Side-chain swaps in a helical minibinder against a Fictibacillus SLAP domain-containing protein

A tryptophan on a short helix is the landmark of this site on the SLAP domain-containing protein from Fictibacillus. Beside it lie strands bearing hydrophobic side chains and an arginine. The binder is a 73-residue minibinder with two helices. All structures and binding effects described here come from computation, and none is an experimental observation.

Target sequence: MQRLMFEQKWDQTISEQDRALITNLFEQSKHEEGAPVKFTFVRSALNHKGDLLVMCLLHHFGGETLTFSEQELTYYEKGSAVAQSVFTITHTALPPHTSMPWTFIFPKQTVMKQPTLAHGELRL

Starting binder sequence: SSEEIEEIKDELVSLFFEMMAVMQAIMDLEHEMKEKGDSSEEDIEELEELEEEFEELKEEYKELQEELEELLQ

Folding the sequences together gives this model.
């Protein structure tokens, strides 16, 4: 059965209201769709430096601990690649069958096209 | 109004994820500084800027949460 986990500092910071919202999103999106890892898109934004923030639920469906290390991700809008970068989650690993909210920060220089900030998609 | 309440809830989610993105950047920078065993003036300035950004987002979140609570009374 898939579980929802909050990284330690996320867990210490999140309000009960936001925890409930993320829990509801998890319940709606927790089902495996063929790949061992899935990203459920929540939102994207640009920060003041022009970096692209992609907010998601990261789902790990595998039976072994996932260490997210030096993993290339591509962010798409309407089937078009918008940004691509390499990520390591240094603070935690995901236990088997575990989902976790996370924000992926694409540095401005890795942004290949002007984002629309509408619905998007993250892919391995 | 119902529309206003949903808009505020939406924004609170966005602010929370933005706060966490800044926190993640702080943790990454602190890790990098520890790995070097030395802190450049640029690293120190960036860390201070990120910490200020985090506090600003936190204040904005609190204000909007209070507004939501008033609307729900």
């Amino acid at each position: 059965m898939q579980r929802l986990m909050f990284e330690q500092k996320w867990d210490q910071t999140i309000s009960e209201q936001d925890r409930a919202l993320i829990t509801n999103l998890f319940e709606q999106s927790k089902h495996e769709e063929g790949a061992p890892v899935k990203f459920t898109f929540v939102r994207s934004a640009l920060n003041h430096k022009g970096d692209l923030l992609v907010m998601c639920l990261l789902h790990h469906f595998g039976g072994e601990t996932l260490t997210f290390s030096e993993q290339e991700l591509t962010y798409y809008e309407k089937g078009s690649a918008v940004a691509q970068s390499v990520f390591t989650i240094t603070h935690t690993a995901l236990p088997p069958h575990t989902s976790m909210p996370w924000t992926f920060i694409f540095p401005k220089q890795t942004v290949m096209k002007q984002p629309t900030l509408a619905h998007g998609e993250l892919r391995l | 109004s119902s529309e206003e309440i949903e808009e505020i809830k939406d924004e609170l989610v966005s602010l929370f994820f933005e706060m966490m993105a800044v926190m993640q950047a702080i943790m990454d920078l602190e890790h990098e500084m520890k790995e070097k065993g030395d802190s450049s003036e640029e690293d120190i300035e960036e860390l201070e800027e990120l910490e200020e950004e985090f506090e600003e987002l936190k204040e904005e979140y609190k204000e909007l949460q209070e507004e939501l609570e008033e609307l729900l009374q």

In the starting model, the binder's first helix meets that tryptophan, Trp10, through Phe16, Phe17, Met20 and Gln24, while its second helix contributes Tyr61. Each design is compared with the parent sequence, the best one found up to that point. Swaps always refer to binder positions.

E49D is predicted to be neutral. This second-helix position makes no lasting contact with the target as either glutamate or aspartate, and the swap preserves the charge. The parent sequence stays as it is.

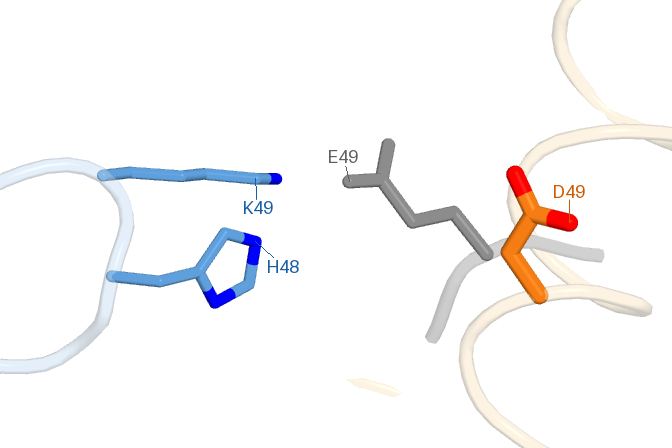
E49D near target His48 and Lys49, with the old side chain in gray, the new one in orange and target residues in blue. Throughout, dashed lines are the polar contacts of just the one model drawn; a bond that most other predictions lack is treated as absent in the text.

D10E is also predicted to be neutral and is not adopted. Binder Asp10, in the first helix, forms a salt bridge with target Arg43, and glutamate does the same. The flexible arginine can apparently accommodate either length of acid.

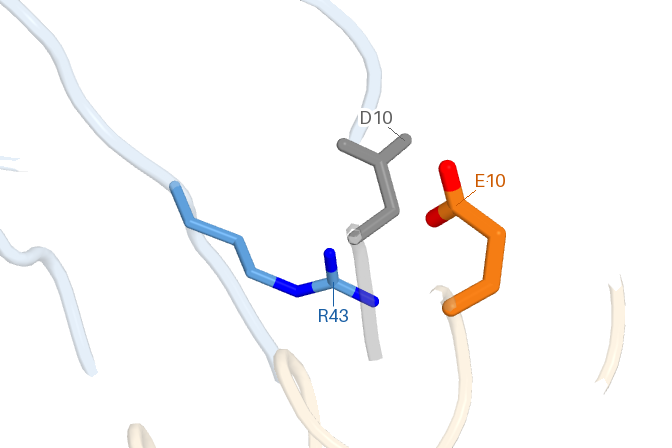
D10E with target Arg43.

For F17K, the prediction is strongly deleterious. Binder Phe17 rests against target Trp10, Ile22, Val42 and Met55, and its backbone hydrogen-bonds to Thr103. With lysine, the model cannot place the binder reliably, probably because a charge is costly to bury among these nonpolar groups.

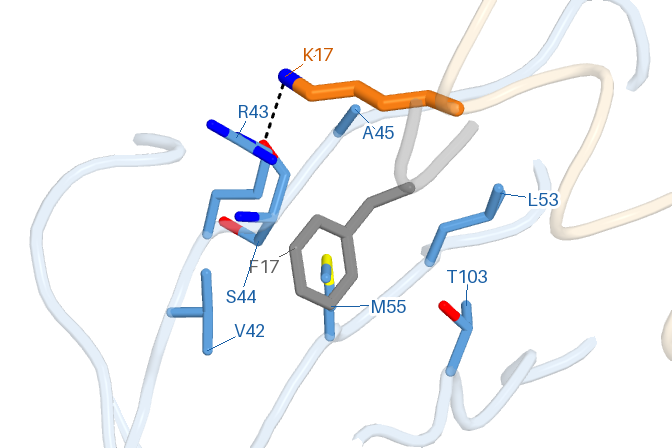
F17K with target Val42, Arg43, Leu53, Met55 and Thr103.

M20Q is predicted to be deleterious. Binder Met20 lies against target Trp10 and Thr13, whereas glutamine retains only Trp10. Binder His31 gains a hydrogen bond to the target's Thr90 backbone, but those from binder Ser14 to Arg43 and Tyr61 to Ser15 disappear. A polar amide seems a poor substitute for the thioether here.

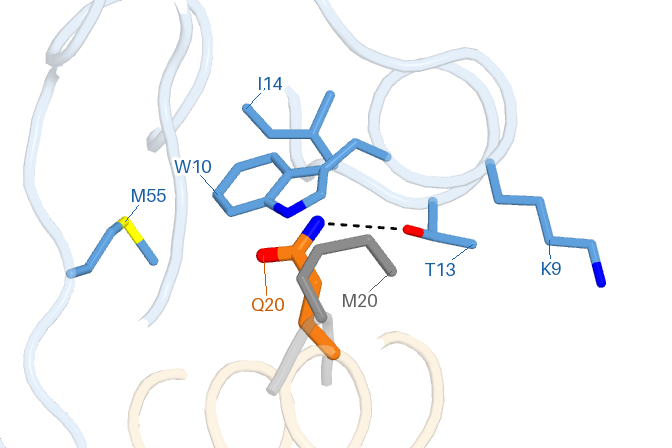
M20Q with target Lys9, Trp10, Thr13 and Met55.

E18D is predicted to be strongly deleterious, leaving the binder without a dependable placement. Binder Glu18 only grazes target Ala45, Leu53 and Met55, so its contacts do not explain the result. Aspartate's lower helix propensity is one possible cause.

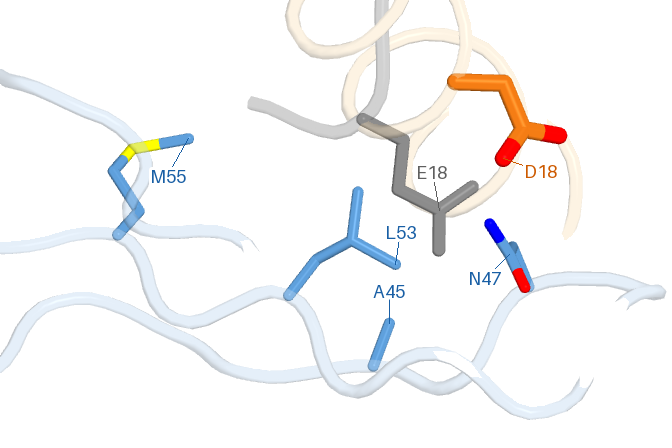
E18D with target Ala45, Asn47, Leu53 and Met55.

M27K is predicted to be strongly beneficial. Binder Met27, late in the first helix, leans on target Lys9. Lysine keeps that contact and adds a salt bridge to target Glu7, which plausibly drives the gain. Elsewhere, binder Lys9 reaches target Gln17 and binder Val13 meets Asp18 and Ile22, although binder Gln24 loses its hydrogen bond to Trp10. This design becomes the parent sequence.

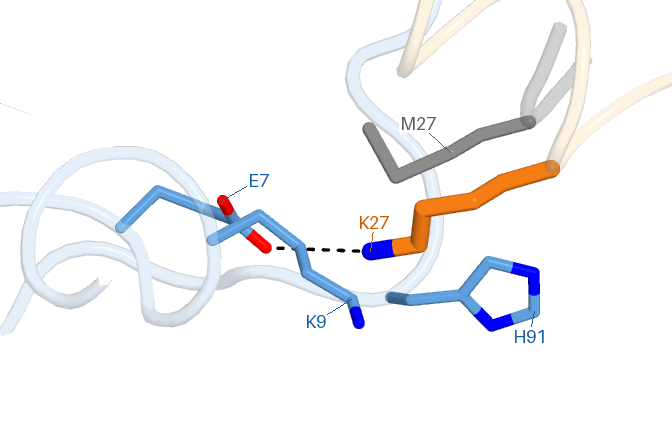
M27K with target Glu7, Lys9 and His91.

The swap M20F is predicted to be strongly deleterious. Where methionine fits against target Trp10 and Thr13, phenylalanine yields no trustworthy model of the complex. Taken with the glutamine result, this suggests that the position needs a side chain that is flexible as well as nonpolar.

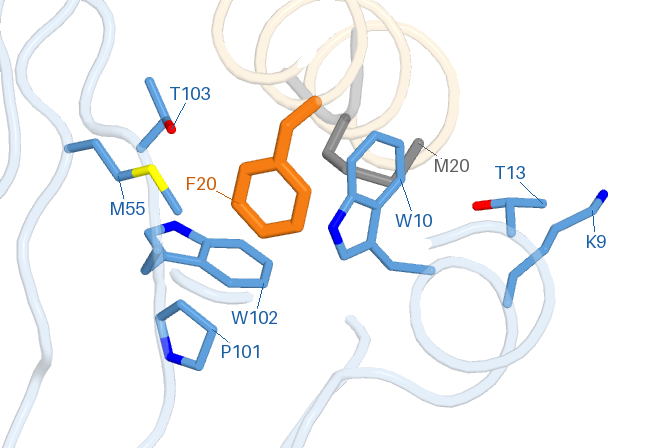
M20F with target Trp10, Thr13, Met55 and Trp102.

Together, E11D/E53F are predicted to be strongly deleterious, and the binding mode becomes uncertain. In the parent sequence, binder Glu11 in the first helix only brushes target Arg43, and Glu53 in the second is similarly marginal to His48. These faint contacts offer no explanation, and neither swap can be singled out.

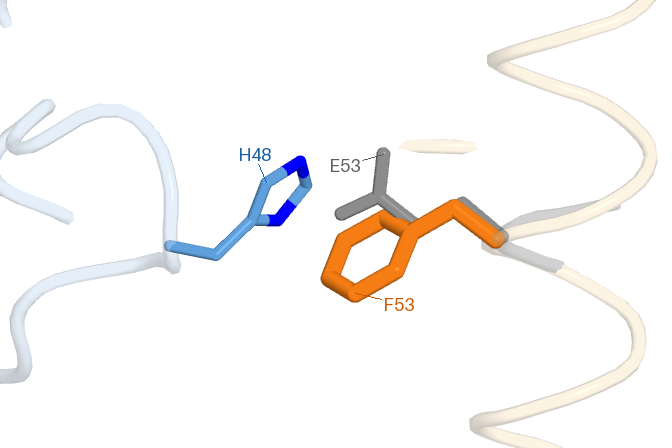
E53F near target His48, with the variant laid onto the earlier design's pose.

F17V is predicted to be beneficial. The binder's phenylalanine touches target Trp10, Ile22, Val42, Met55, Pro101 and Trp102, while valine sits against Arg43, Leu53 and Met55 in a shifted pose. Binder Asp10 regains a salt bridge to Arg43, and binder Val13 moves from Asp18 and Ile22 to that arginine. The smaller hydrophobic group may let the helix settle better against the strands. Valine is carried forward.

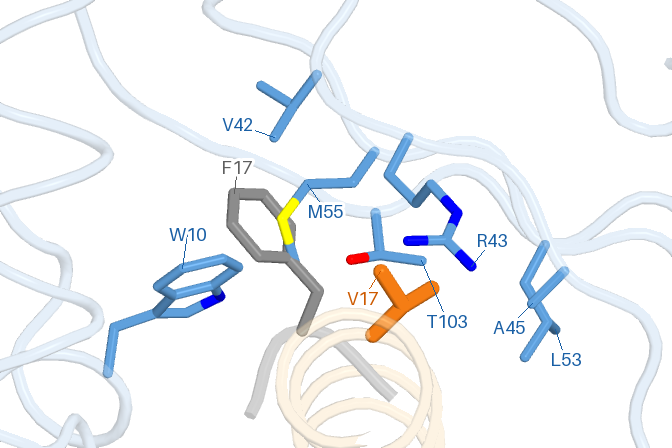
F17V with target Trp10, Val42, Arg43, Leu53 and Met55.

The pair S14T/F54L is predicted to be neutral. Binder Ser14 now only skims target Arg43 and Ala45, and threonine adds a hydrogen bond to the arginine. On the second helix, leucine gives up the contact that binder Phe54 makes with target Thr13. The effects may cancel, or both may be small, and neither swap is kept.

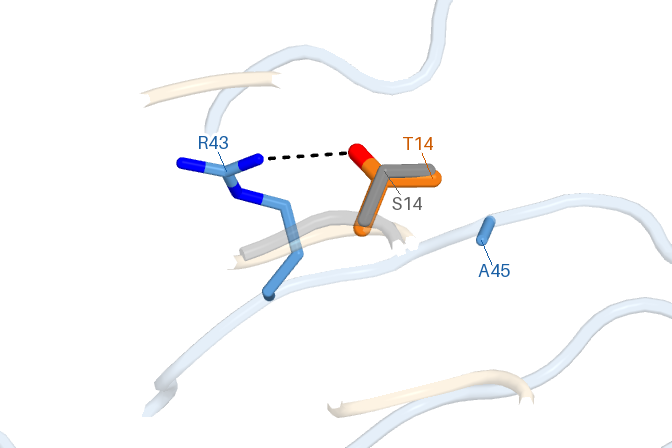
S14T with target Arg43 and Ala45.

For S14E/M23Y, the prediction is beneficial. Unlike serine, binder Glu14 lies along target Arg43 and Ala45 and forms a salt bridge with the arginine. Binder Tyr23 covers target Lys9 and Trp10 as methionine does, but with an aromatic face. Binder Val13 also gains a backbone hydrogen bond to target Asp18, while Asp10 of the binder loses one to Arg43. The credit cannot be divided, and both swaps enter the parent sequence.

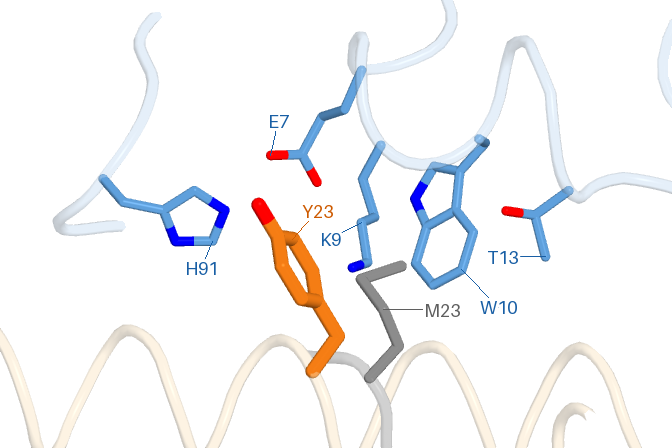
M23Y with target Glu7, Lys9, Trp10 and His91.

L68H is predicted to be neutral and is set aside. Near the end of the binder's second helix, leucine and histidine each touch target Gln17. This polar edge of the site seems to accept either chemistry.

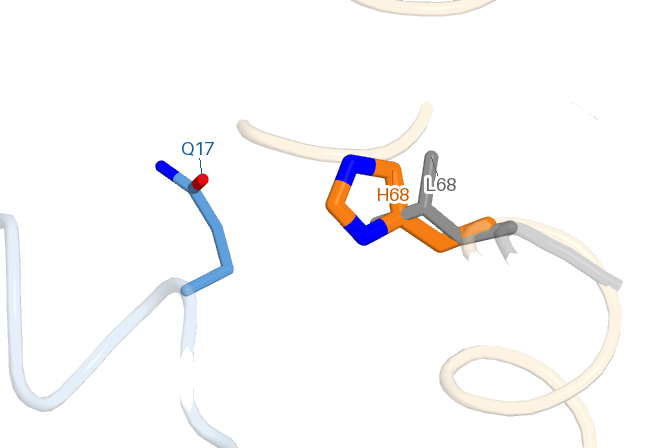
L68H with target Gln17.

F16I is predicted to be deleterious. Binder Phe16 nestles among target Trp10, Ile14, Ile22 and Met55, and isoleucine fails to reach Ile22. Binder Tyr23 gains a hydrogen bond to target Glu7, but the Val13 backbone bond to target Asp18 is lost, as is Glu14's close fit against Arg43. The branched side chain probably fills this hollow less well than the ring.

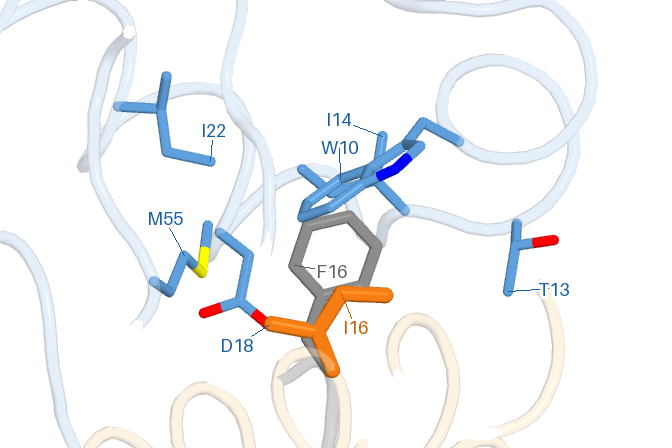
F16I with target Trp10, Ile14, Ile22 and Met55.

With A21K, the predicted effect is strongly deleterious. Binder Ala21 fits against target Leu53 and Ile105. The lysine variant adopts a different pose, with its new positive charge close to target Lys49. The original spot likely has no room for a long, charged side chain.

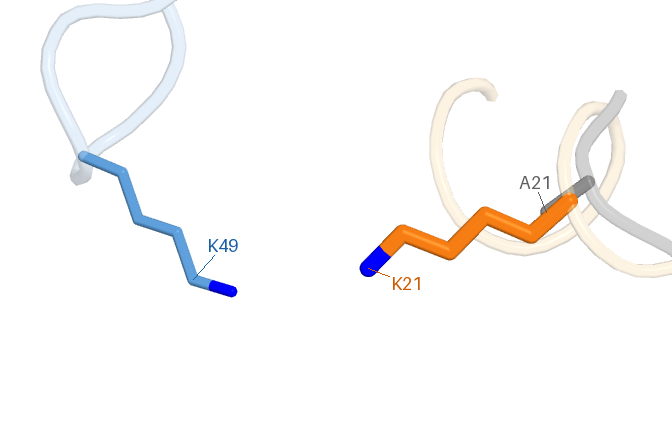
A21K near target Lys49, with the old binder laid onto the new pose.

Y23M/Q24A is predicted to be deleterious. Methionine at binder position 23 keeps target Lys9 but loses Trp10. Binder Gln24 rests on target Trp102 and hydrogen-bonds to the Thr103 backbone, whereas alanine can do neither and only grazes Ile105. Either loss could matter, since the swaps are made together.

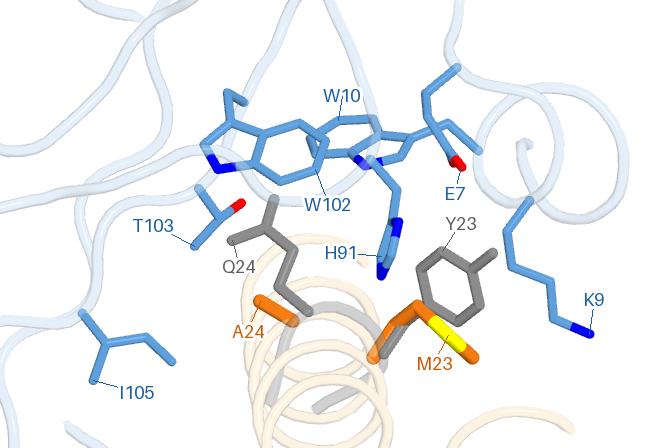
Y23M/Q24A with target Lys9, Trp10, Trp102, Thr103 and Ile105.

The combination V17T/F54Y is predicted to be strongly deleterious. Threonine keeps valine's contacts with target Leu53 and Met55 but not Arg43, and the salt bridge from binder Asp10 disappears. Binder Phe54 lies against target Lys9 and Trp10, while tyrosine makes only glancing contact with Lys9 and Thr13. Each swap puts a hydroxyl into a nonpolar contact, a plausible cost that cannot be assigned to either alone.

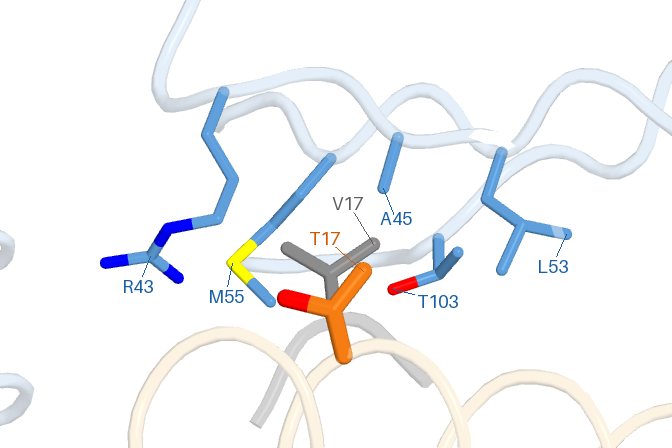
V17T with target Arg43, Ala45, Leu53 and Met55.

F16M is predicted to be deleterious. Methionine retains the ring's partners, target Trp10, Ile14, Ile22 and Met55, and also touches Asp18. As with isoleucine, however, binder Val13 loses its backbone hydrogen bond and Glu14 fits less closely against Arg43. The rigid ring may therefore help hold the surrounding helix in position.

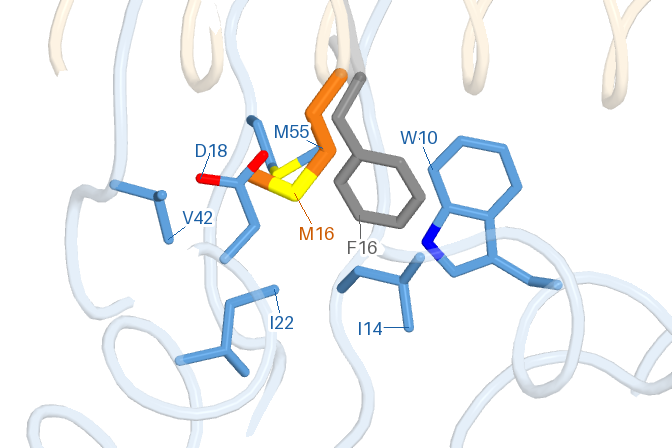
F16M with target Trp10, Ile14, Asp18, Ile22 and Met55.

L72A is predicted to be neutral. Binder Leu72, at the end of the second helix, scarcely reaches target Gln17, so little is lost when alanine makes no persistent contact. The parent sequence is unchanged.

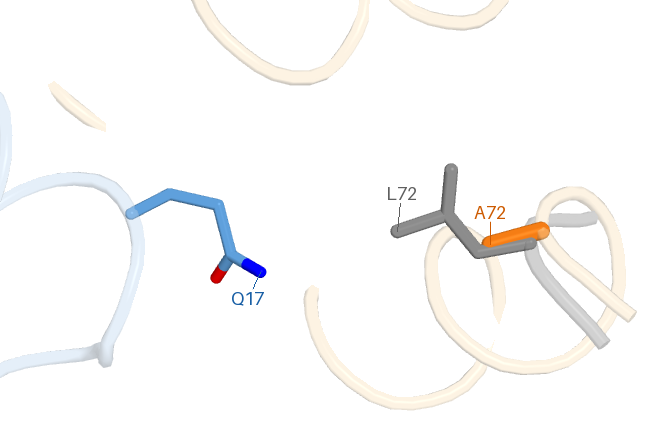
L72A near target Gln17.

The best design overall carries S14E/F17V/M23Y/M27K. It is predicted to be a large improvement on the start, and its interface is modelled with confidence.

Final binder sequence: SSEEIEEIKDELVELFVEMMAVYQAIKDLEHEMKEKGDSSEEDIEELEELEEEFEELKEEYKELQEELEELLQ

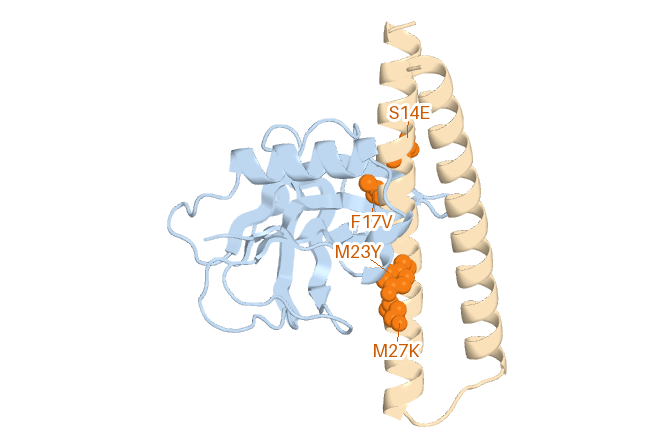
The final complex, with the target in pale blue, the binder in pale orange and side chains that differ from the start as orange spheres.

The predictions favor a binder whose first helix presents a closely fitted hydrophobic face to target Trp10 and the adjacent strands. On the binder, this means an aromatic ring at position 16, a small nonpolar valine at 17, a flexible methionine at 20 and a compact alanine at 21. Tyr23 and Gln24 extend that face toward target Lys9 and Trp102, although the evidence for them comes from paired swaps. From the second helix, Phe54 helps cover Trp10, and Tyr61, which is never varied, hydrogen-bonds to target Ser15 and Asp18.

Around this core, the models favor acids at binder positions 10 and 14 facing target Arg43, and lysine at 27. That lysine pairs with target Glu7 when introduced but rests on His91 in the final model, so the salt bridge may not be its whole contribution. Binder positions 49, 68 and 72 tolerate the swaps tried. The predictions argue against lysine at 17 or 21, a polar amide or bulky ring at 20, and isoleucine or methionine at 16. They also disfavor shortening Glu18 to aspartate, even though that residue makes little direct contact.